Review of a nanobody against a bacterial DUF3791 domain-containing protein

The starting design was a 120-residue nanobody (VHH) that met its target, a bacterial DUF3791 domain-containing protein, with all three CDR loops. Every structure and binding outcome described here is a computed prediction, and none was measured experimentally.

Target sequence: MTGTEYMKECLTKDLVLLLMERRHMDMETALDTLYTSDTFAKLNDSRTGLYFQSPLYVYDFLEHEIETGIFS

Starting design: EVQLVESGGGLVQAGGSLRLSCAASGFTSRIFRMDWYRQAPGKQRVVVASILRSGRTTYSNSVKGRFTISRDNAKNTVYLQMNSLKPEDTAVYYCAADLRGRVDLPPDYWGQGTQVTVSS

Co-folded model of the target and the binder:
């Protein structure tokens, strides 16, 4: 496992936990929501550098996308 | 807001089939889950099938193997194919949409329901 893969994996776990804690999702809904999001696509695009950011920084993008339907 | 319109209900002989449709409009990009519920006379409204944004489906034990939920994202429409119908499937069927994804809350939006009657 590369360092980049490890950082992305850790962020993914943290984002799932944040969805469960803050939005009261069960694990299935949180995983489905995250994996179908544009935020997740950007996290996995190494060109963005999002995997270097804190979980809360990335979660703000995810929360905004949930509320508006768009990544921004 | 989301608007849901069901269609396809009716009277059918036991062993027959029906296909229910639920057309969704409004802020449909925010939907986490679409469900079919049913309410038999004198009973509580219960979920029979659900479909997530990914297409992942779940079914109640009473309909597993006989009913199939599916989705056409281009039309924002969810379907319930009901095969091998039994008199105990007689109920009003409701389409529902969950926009919050919260495990502790019921779906946010409901259709008005469509009657399915299965005669012996």
């Amino acid at each position: 496992m590369t360092g980049t893969e490890y950082m992305k994996e850790c962020l993914t776990k943290d984002l799932v936990l944040l969805l469960m804690e803050r939005r009261h999702m069960d694990m299935e809904t949180a995983l489905d929501t995250l994996y179908t999001s544009d935020t997740f696509a950007k996290l996995n695009d190494s060109r963005t550098g999002l995997y270097f950011q804190s979980p809360l920084y990335v979660y703000d993008f995810l929360e905004h996308e949930i509320e508006t339907g768009i990544f921004s | 807001e989301v608007q849901l319109v069901e269609s396809g209900g009716g009277l059918v002989q036991a062993g027959g089939s029906l296909r229910l449709s639920c057309a969704a409009s409004g802020f449909t990009s925010r939907i986490f889950r679409m469900d079919w519920y049913r309410q038999a006379p004198g009973k509580q409204r219960v979920v029979v099938a659900s479909i997530l944004r990914s297409g992942r489906t779940t079914y109640s034990n009473s309909v597993k193997g006989r009913f199939t939920i599916s989705r056409d994202n281009a039309k924002n429409t969810v379907y319930l194919q009901m095969n091998s119908l039994k008199p105990e499937d007689t109920a009003v069927y409701y389409c529902a949409a969950d926009l919050r994804g919260r495990v502790d809350l019921p779906p946010d939006y409901w259709g008005q329901g469509t009657q399915v009657t299965v005669s012996s």

Residues are numbered sequentially along each chain, not by an antibody scheme. In CDR1, R30 formed a salt bridge with target E67, and F32 lay against target M25, T33 and I66. CDR2 faced an acidic target helix: binder L52 rested on its E28 and D32, R53 and S54 hydrogen-bonded to its D32, R53 also reached its T36, and R56 paired with its E28. In CDR3, R102 and V103 sat against the target's H24 to D26 loop. Each design was made from the best one so far, called the parent sequence, and compared with it.

Design 1. R53->L in CDR2 reduced predicted binding sharply. The arginine had hydrogen-bonded to target T36 and, through its backbone, to target D32; with leucine, the nanobody could not be placed reliably. Leucine's side chain cannot form hydrogen bonds, which suggests that this position needed a polar group.

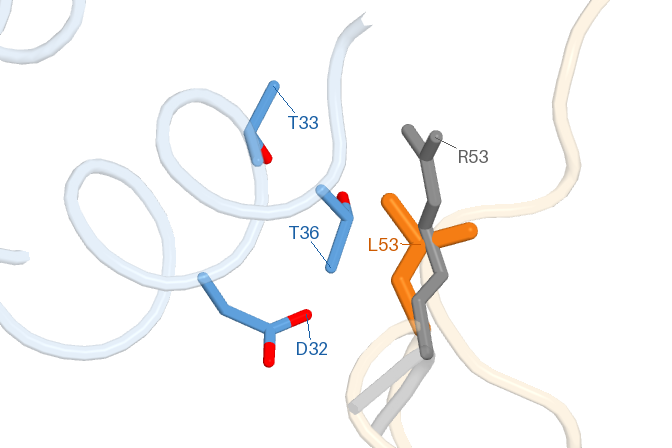
Binder R53->L beside target D32, T33 and T36, with the old side chain in gray, the new one in orange and target residues in blue. Dashes in these pictures mark polar contacts in a single prediction; only those that persist from model to model count as bonds in the text.

Design 2. F32->W in CDR1 and V103->I in CDR3 together came out far behind in the prediction. F32 had nestled against target M25, T33 and I66, while V103 had touched target D26 and shared a backbone hydrogen bond with target H24. No dependable binding mode remained. Both changes added bulk, so crowding was plausible, but this design did not separate their effects.

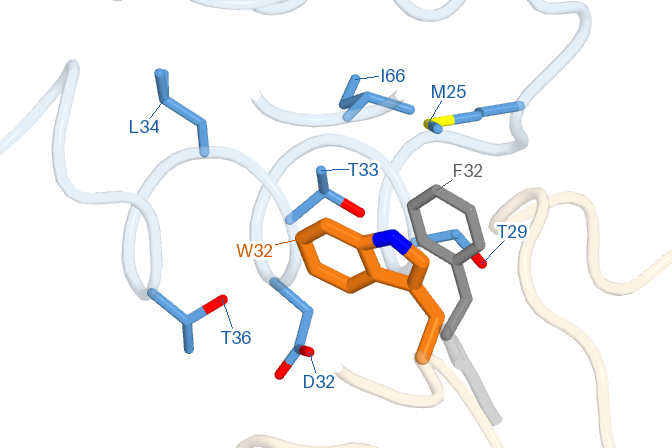
F32->W laid onto the parent's pose, among target residues including M25, T29, T33 and I66.

Design 3. The calculation strongly disfavored S29->D in CDR1 combined with S54->R in CDR2. S29 had only grazed target G69, whereas S54 had bonded to target D32 through both backbone and side chain. The variant's position was uncertain. Arginine may have been too large so close to the helix, or aspartate may have been repelled by the acidic surface around target E67.

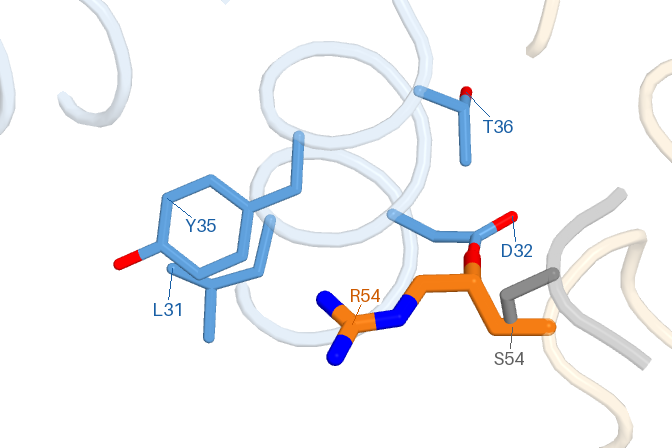
S54->R beside target L31, D32, Y35 and T36.

Design 4. With R100->V in CDR3, the nanobody was predicted to bind far more weakly. R100 had made only glancing contact with target R23 and M25, yet replacing it left no convincing complex. Those contacts did not explain so large a loss, although removing a positive charge near an acidic target may have contributed.

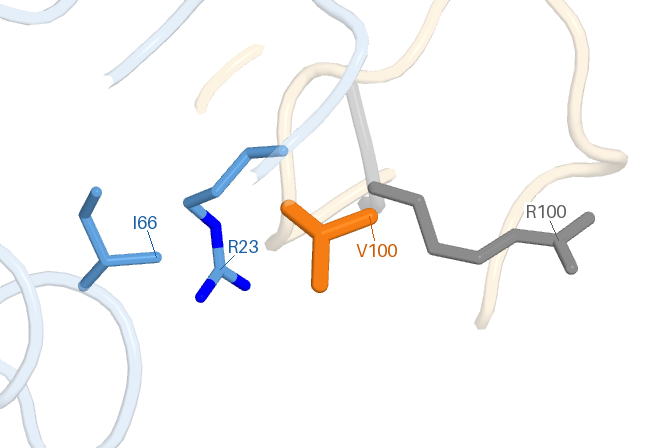
R100->V beside target R23 and I66.

Design 5. F32->W alone greatly reduced predicted binding. Phenylalanine had fitted the largely nonpolar patch of target M25, T33 and I66, and tryptophan gave no settled arrangement, probably because its larger ring system did not fit there. This change was enough to produce a loss like that of design 2, leaving the effect of V103->I unknown.

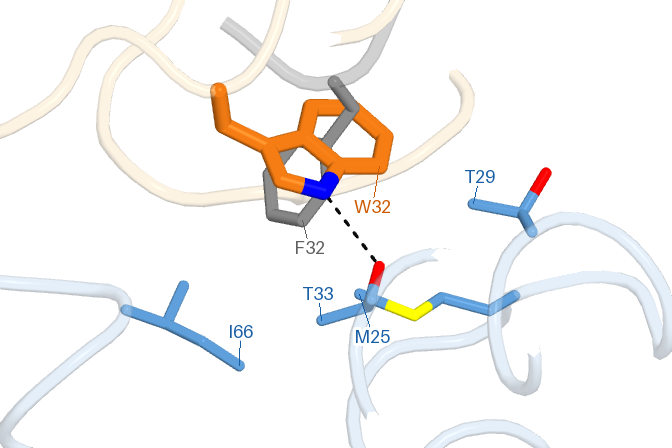
F32->W beside target M25, T29, T33 and I66.

Design 6. Pairing F32->Y in CDR1 with R102->G in CDR3 put the design far behind in the prediction. The parent had held F32 on its nonpolar patch and R102 against target H24, but the variant had no clear placement. Tyrosine may have buried a hydroxyl without a partner, while glycine removed a contacting side chain and may have loosened the loop. Either could have been responsible.

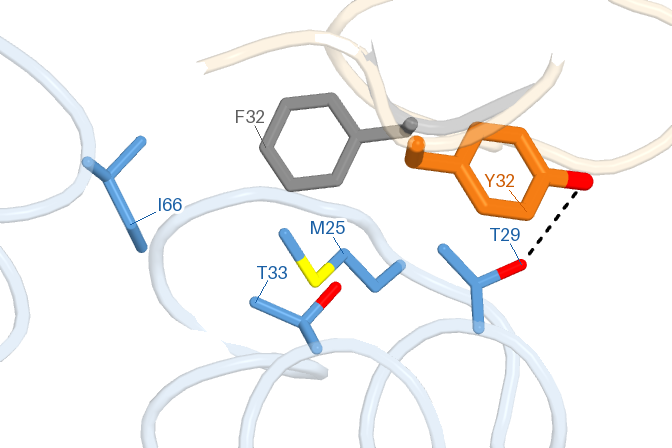
F32->Y beside target M25, T29, T33 and I66.

Design 7. R100->W in CDR3 was strongly disfavored by the calculation. Arginine's light contact with target R23 and M25 gave way to a poorly defined complex. A small and a large hydrophobic residue had now fared alike here, pointing to a need for charge or flexibility more than volume.

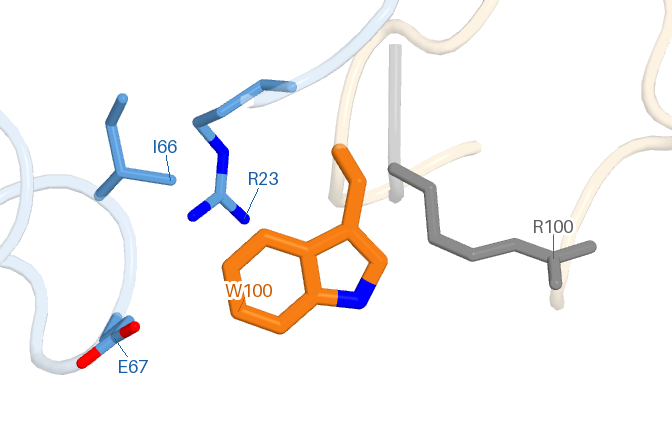
R100->W beside target R23, I66 and E67.

Design 8. Predicted binding fell steeply with R102->W in CDR3. Arginine had lain against target H24, and although tryptophan can stack with histidine, no trustworthy pose emerged. This loop surface may have suited a flexible, charged side chain better than a rigid ring.

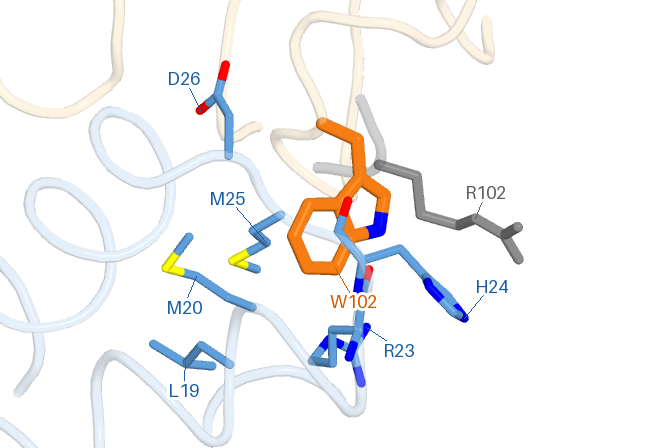
R102->W laid onto the parent's pose, near target residues including R23, H24, M25 and D26.

Design 9. L99->Q in CDR3 left predicted binding essentially unchanged. Leucine had made no steady target contact, and glutamine only brushed target R23. Elsewhere, binder S29 met target E67, binder F32 reached target T29, and binder R30 gained a backbone hydrogen bond with target I66, all without a net benefit. Position 99 appeared peripheral, and the change was not kept.

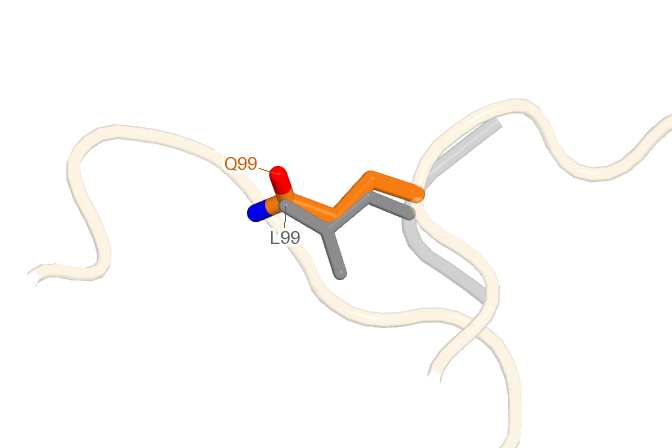
L99->Q, with no target residue close enough to be drawn.

Design 10. R100->K in CDR3 came out about level with the parent sequence in the prediction. Lysine skimmed target R23 and M25 as arginine had. Binder R30 and R53 gained packing against target E67 and T36 respectively, while binder V103 lost its backbone bond with target H24. Set beside valine and tryptophan, lysine suggested that a long, positive side chain was what mattered here. The starting design remained the parent sequence.

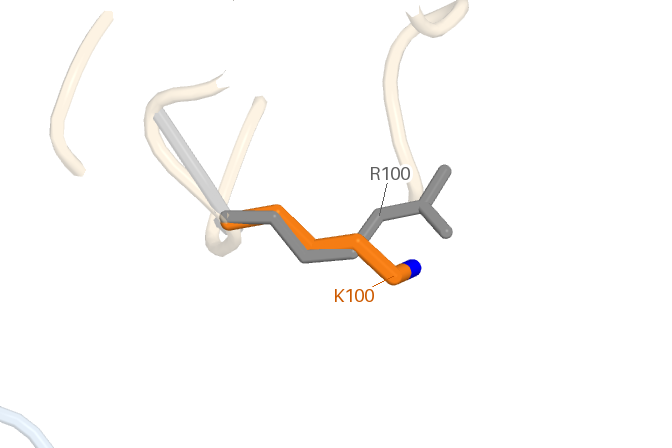
R100->K, with no target residue near enough to be shown.

Design 11. The design carrying G101->S in CDR3 was predicted to bind much more weakly. Glycine had lightly touched target H24, M25 and T29, and serine left the docking unresolved. So large an effect from so small an addition suggested either that there was no room for a side chain or that the loop needed a backbone shape accessible mainly to glycine.

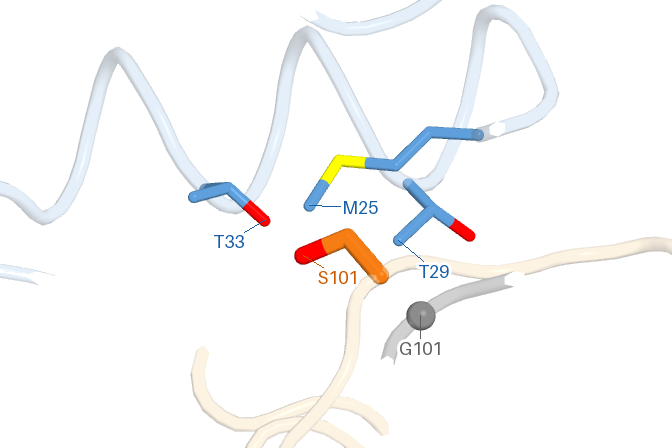
G101->S laid onto the parent's pose, beside target M25, T29 and T33.

Design 12. L52->N in CDR2 with V103->Y in CDR3 reduced predicted binding by a wide margin. L52 had rested on target E28 and D32, and V103 against the target's H24 to D26 loop; the variant found no reliable seat. Asparagine offered less nonpolar surface to the helix and tyrosine may have crowded the loop, but neither change was tested alone.

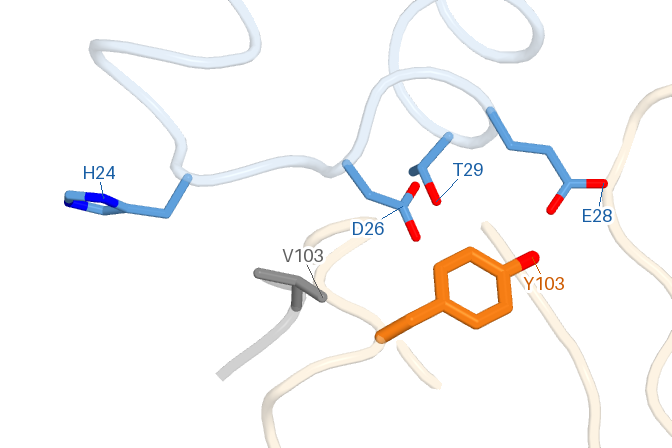
V103->Y laid onto the parent's pose, beside target H24, D26, E28 and T29.

Design 13. G101->I and V103->D, both in CDR3, were heavily disfavored by the calculation. Both original residues had lain along the target's H24 to D26 loop, and their replacements gave no credible complex. Isoleucine added bulk where even serine had been costly, and aspartate brought a negative charge toward target D26. Either or both may have caused the loss.

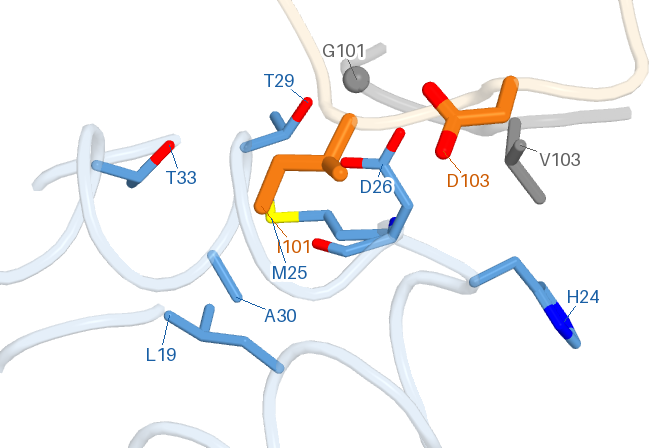
G101->I and V103->D laid onto the parent's pose, near target residues including H24, M25, D26 and T29.

Design 14. G101->Y in CDR3 finished far behind the parent sequence in the prediction. Where glycine had just reached target H24, M25 and T29, tyrosine yielded no well-defined interface. A large side chain thus fared like a small one, supporting the inference that this position needed glycine.

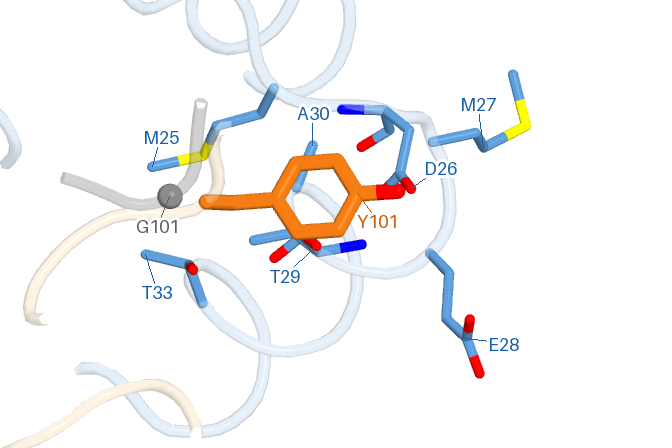
G101->Y laid onto the parent's pose, near target residues including M25, D26, T29 and T33.

Design 15. R53->H with S54->G in CDR2 improved predicted binding. Histidine kept the backbone hydrogen bond to target D32 and the hydrogen bond to target T36. Glycine gave up serine's side-chain bond to target D32 but retained the backbone one. In CDR1, R30 gained packing against target T33 and a hydrogen bond to target T36. The smaller pair may have let the loops settle better on the helix, though neither change could be credited alone. Both were carried forward in the new parent sequence.

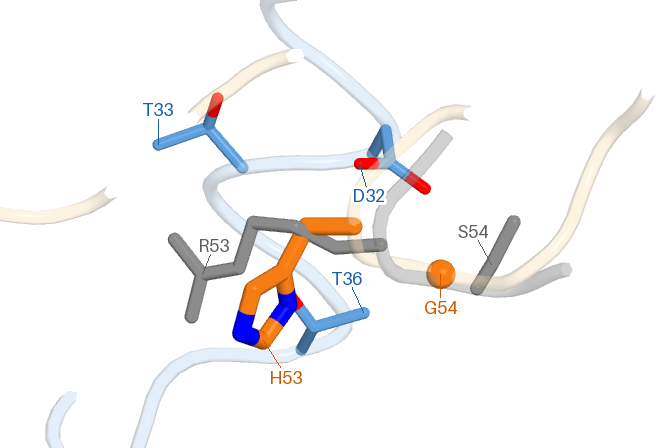
R53->H and S54->G beside target D32, T33 and T36.

Design 16. L52->Y with the reversion H53->R, both in CDR2, was predicted to bind far more weakly than the new parent. L52 had contacted target E28 and D32, and H53 had bonded to target D32 and T36; the variant could not be positioned with confidence. Arginine had been tolerated in the starting design, making the bulky tyrosine the likelier cause, although arginine next to G54 was never tested separately.

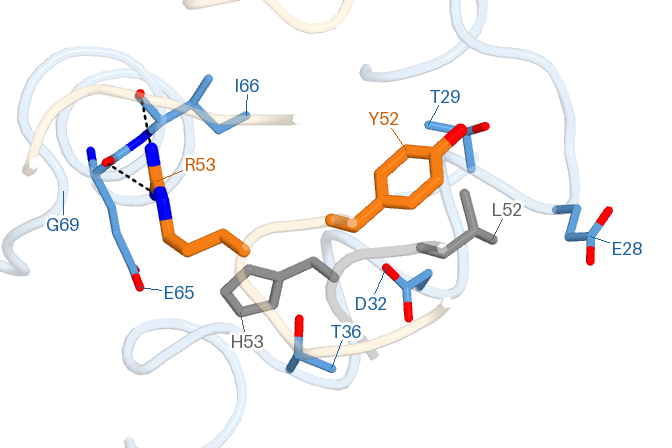
L52->Y and H53->R near target residues including E28, T29, D32 and T36.

Design 17. V103->K in CDR3 came out far ahead in the prediction. Lysine still lay against target D26 but lacked valine's backbone hydrogen bond with target H24, and binder G101 now bonded backbone to backbone with target D26. Binder R30 shifted its packing from target T33 to I66. A positive charge probably suited the acidic surroundings of target D26, although no salt bridge was seen, and the new backbone pairing may also have helped. K103 joined H53 and G54 in the parent sequence.

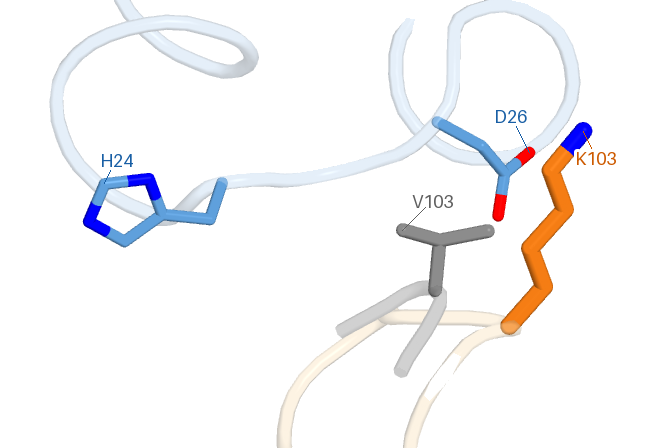
V103->K beside target H24 and D26.

Design 18. Combining R30->K in CDR1 with G101->S in CDR3 greatly reduced predicted binding. In the parent, R30 had hydrogen-bonded to target T36 and the backbones of target T33 and I66, while G101 had paired with the backbone of target D26. The variant had no dependable pose. Lysine cannot match arginine's spread of hydrogen bonds, but G101->S had been damaging alone in design 11, so the cost of R30->K remained unknown. Neither change was kept.

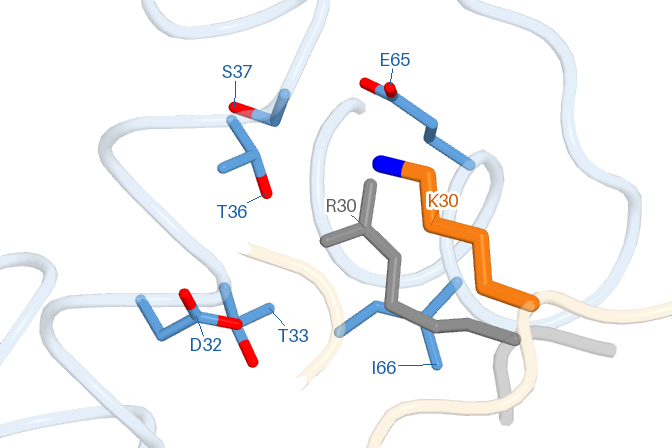
R30->K laid onto the parent's pose, near target residues including T33, T36 and I66.

The best design overall was design 17, carrying R53->H, S54->G and V103->K. It was predicted to bind far more tightly than the starting design, with moderate confidence in its modelled interface.

Final design: EVQLVESGGGLVQAGGSLRLSCAASGFTSRIFRMDWYRQAPGKQRVVVASILHGGRTTYSNSVKGRFTISRDNAKNTVYLQMNSLKPEDTAVYYCAADLRGRKDLPPDYWGQGTQVTVSS

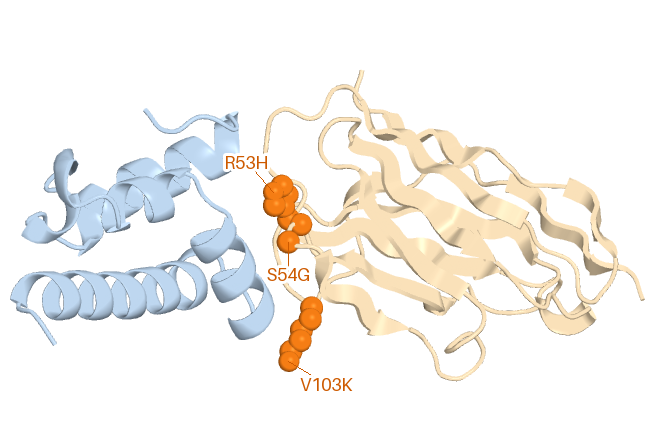
The whole final complex, with the target in pale blue, the binder in pale orange and the side chains that differ from the start as orange spheres.

Taken together, the predictions favored a binder that covered the target's nonpolar patch and surrounded it with hydrogen bonds and positive charge. In CDR1, that meant phenylalanine at 32, against target M25, T29, T33 and I66, and arginine at 30, linking target T33 and T36 to I66, with S29 resting on target E67. In CDR2, the favored arrangement placed leucine at 52 against target E28 and D32, with compact histidine and glycine at 53 and 54 offering their backbones to target D32. Binder H53 also lay against target T36, and binder R56, which was never varied, kept its salt bridge with target E28. In CDR3, the calculation preferred glycine at 101 and lysine at 103 beside target D26, arginine at 102 on target H24, and arginine or lysine at 100.

The predictions disfavored tryptophan at binder positions 32 and 102, leucine at 53, hydrophobic residues at 100 and every side chain tried at 101. Tyrosine at 32, replacements for L52, arginine at 54 and aspartate at 29 or 103 fell behind only alongside other changes, so the evidence against them was weaker. Light contact did not make a position safe to change: R100 and G101 scarcely met the target at the start, yet both mattered greatly to predicted binding.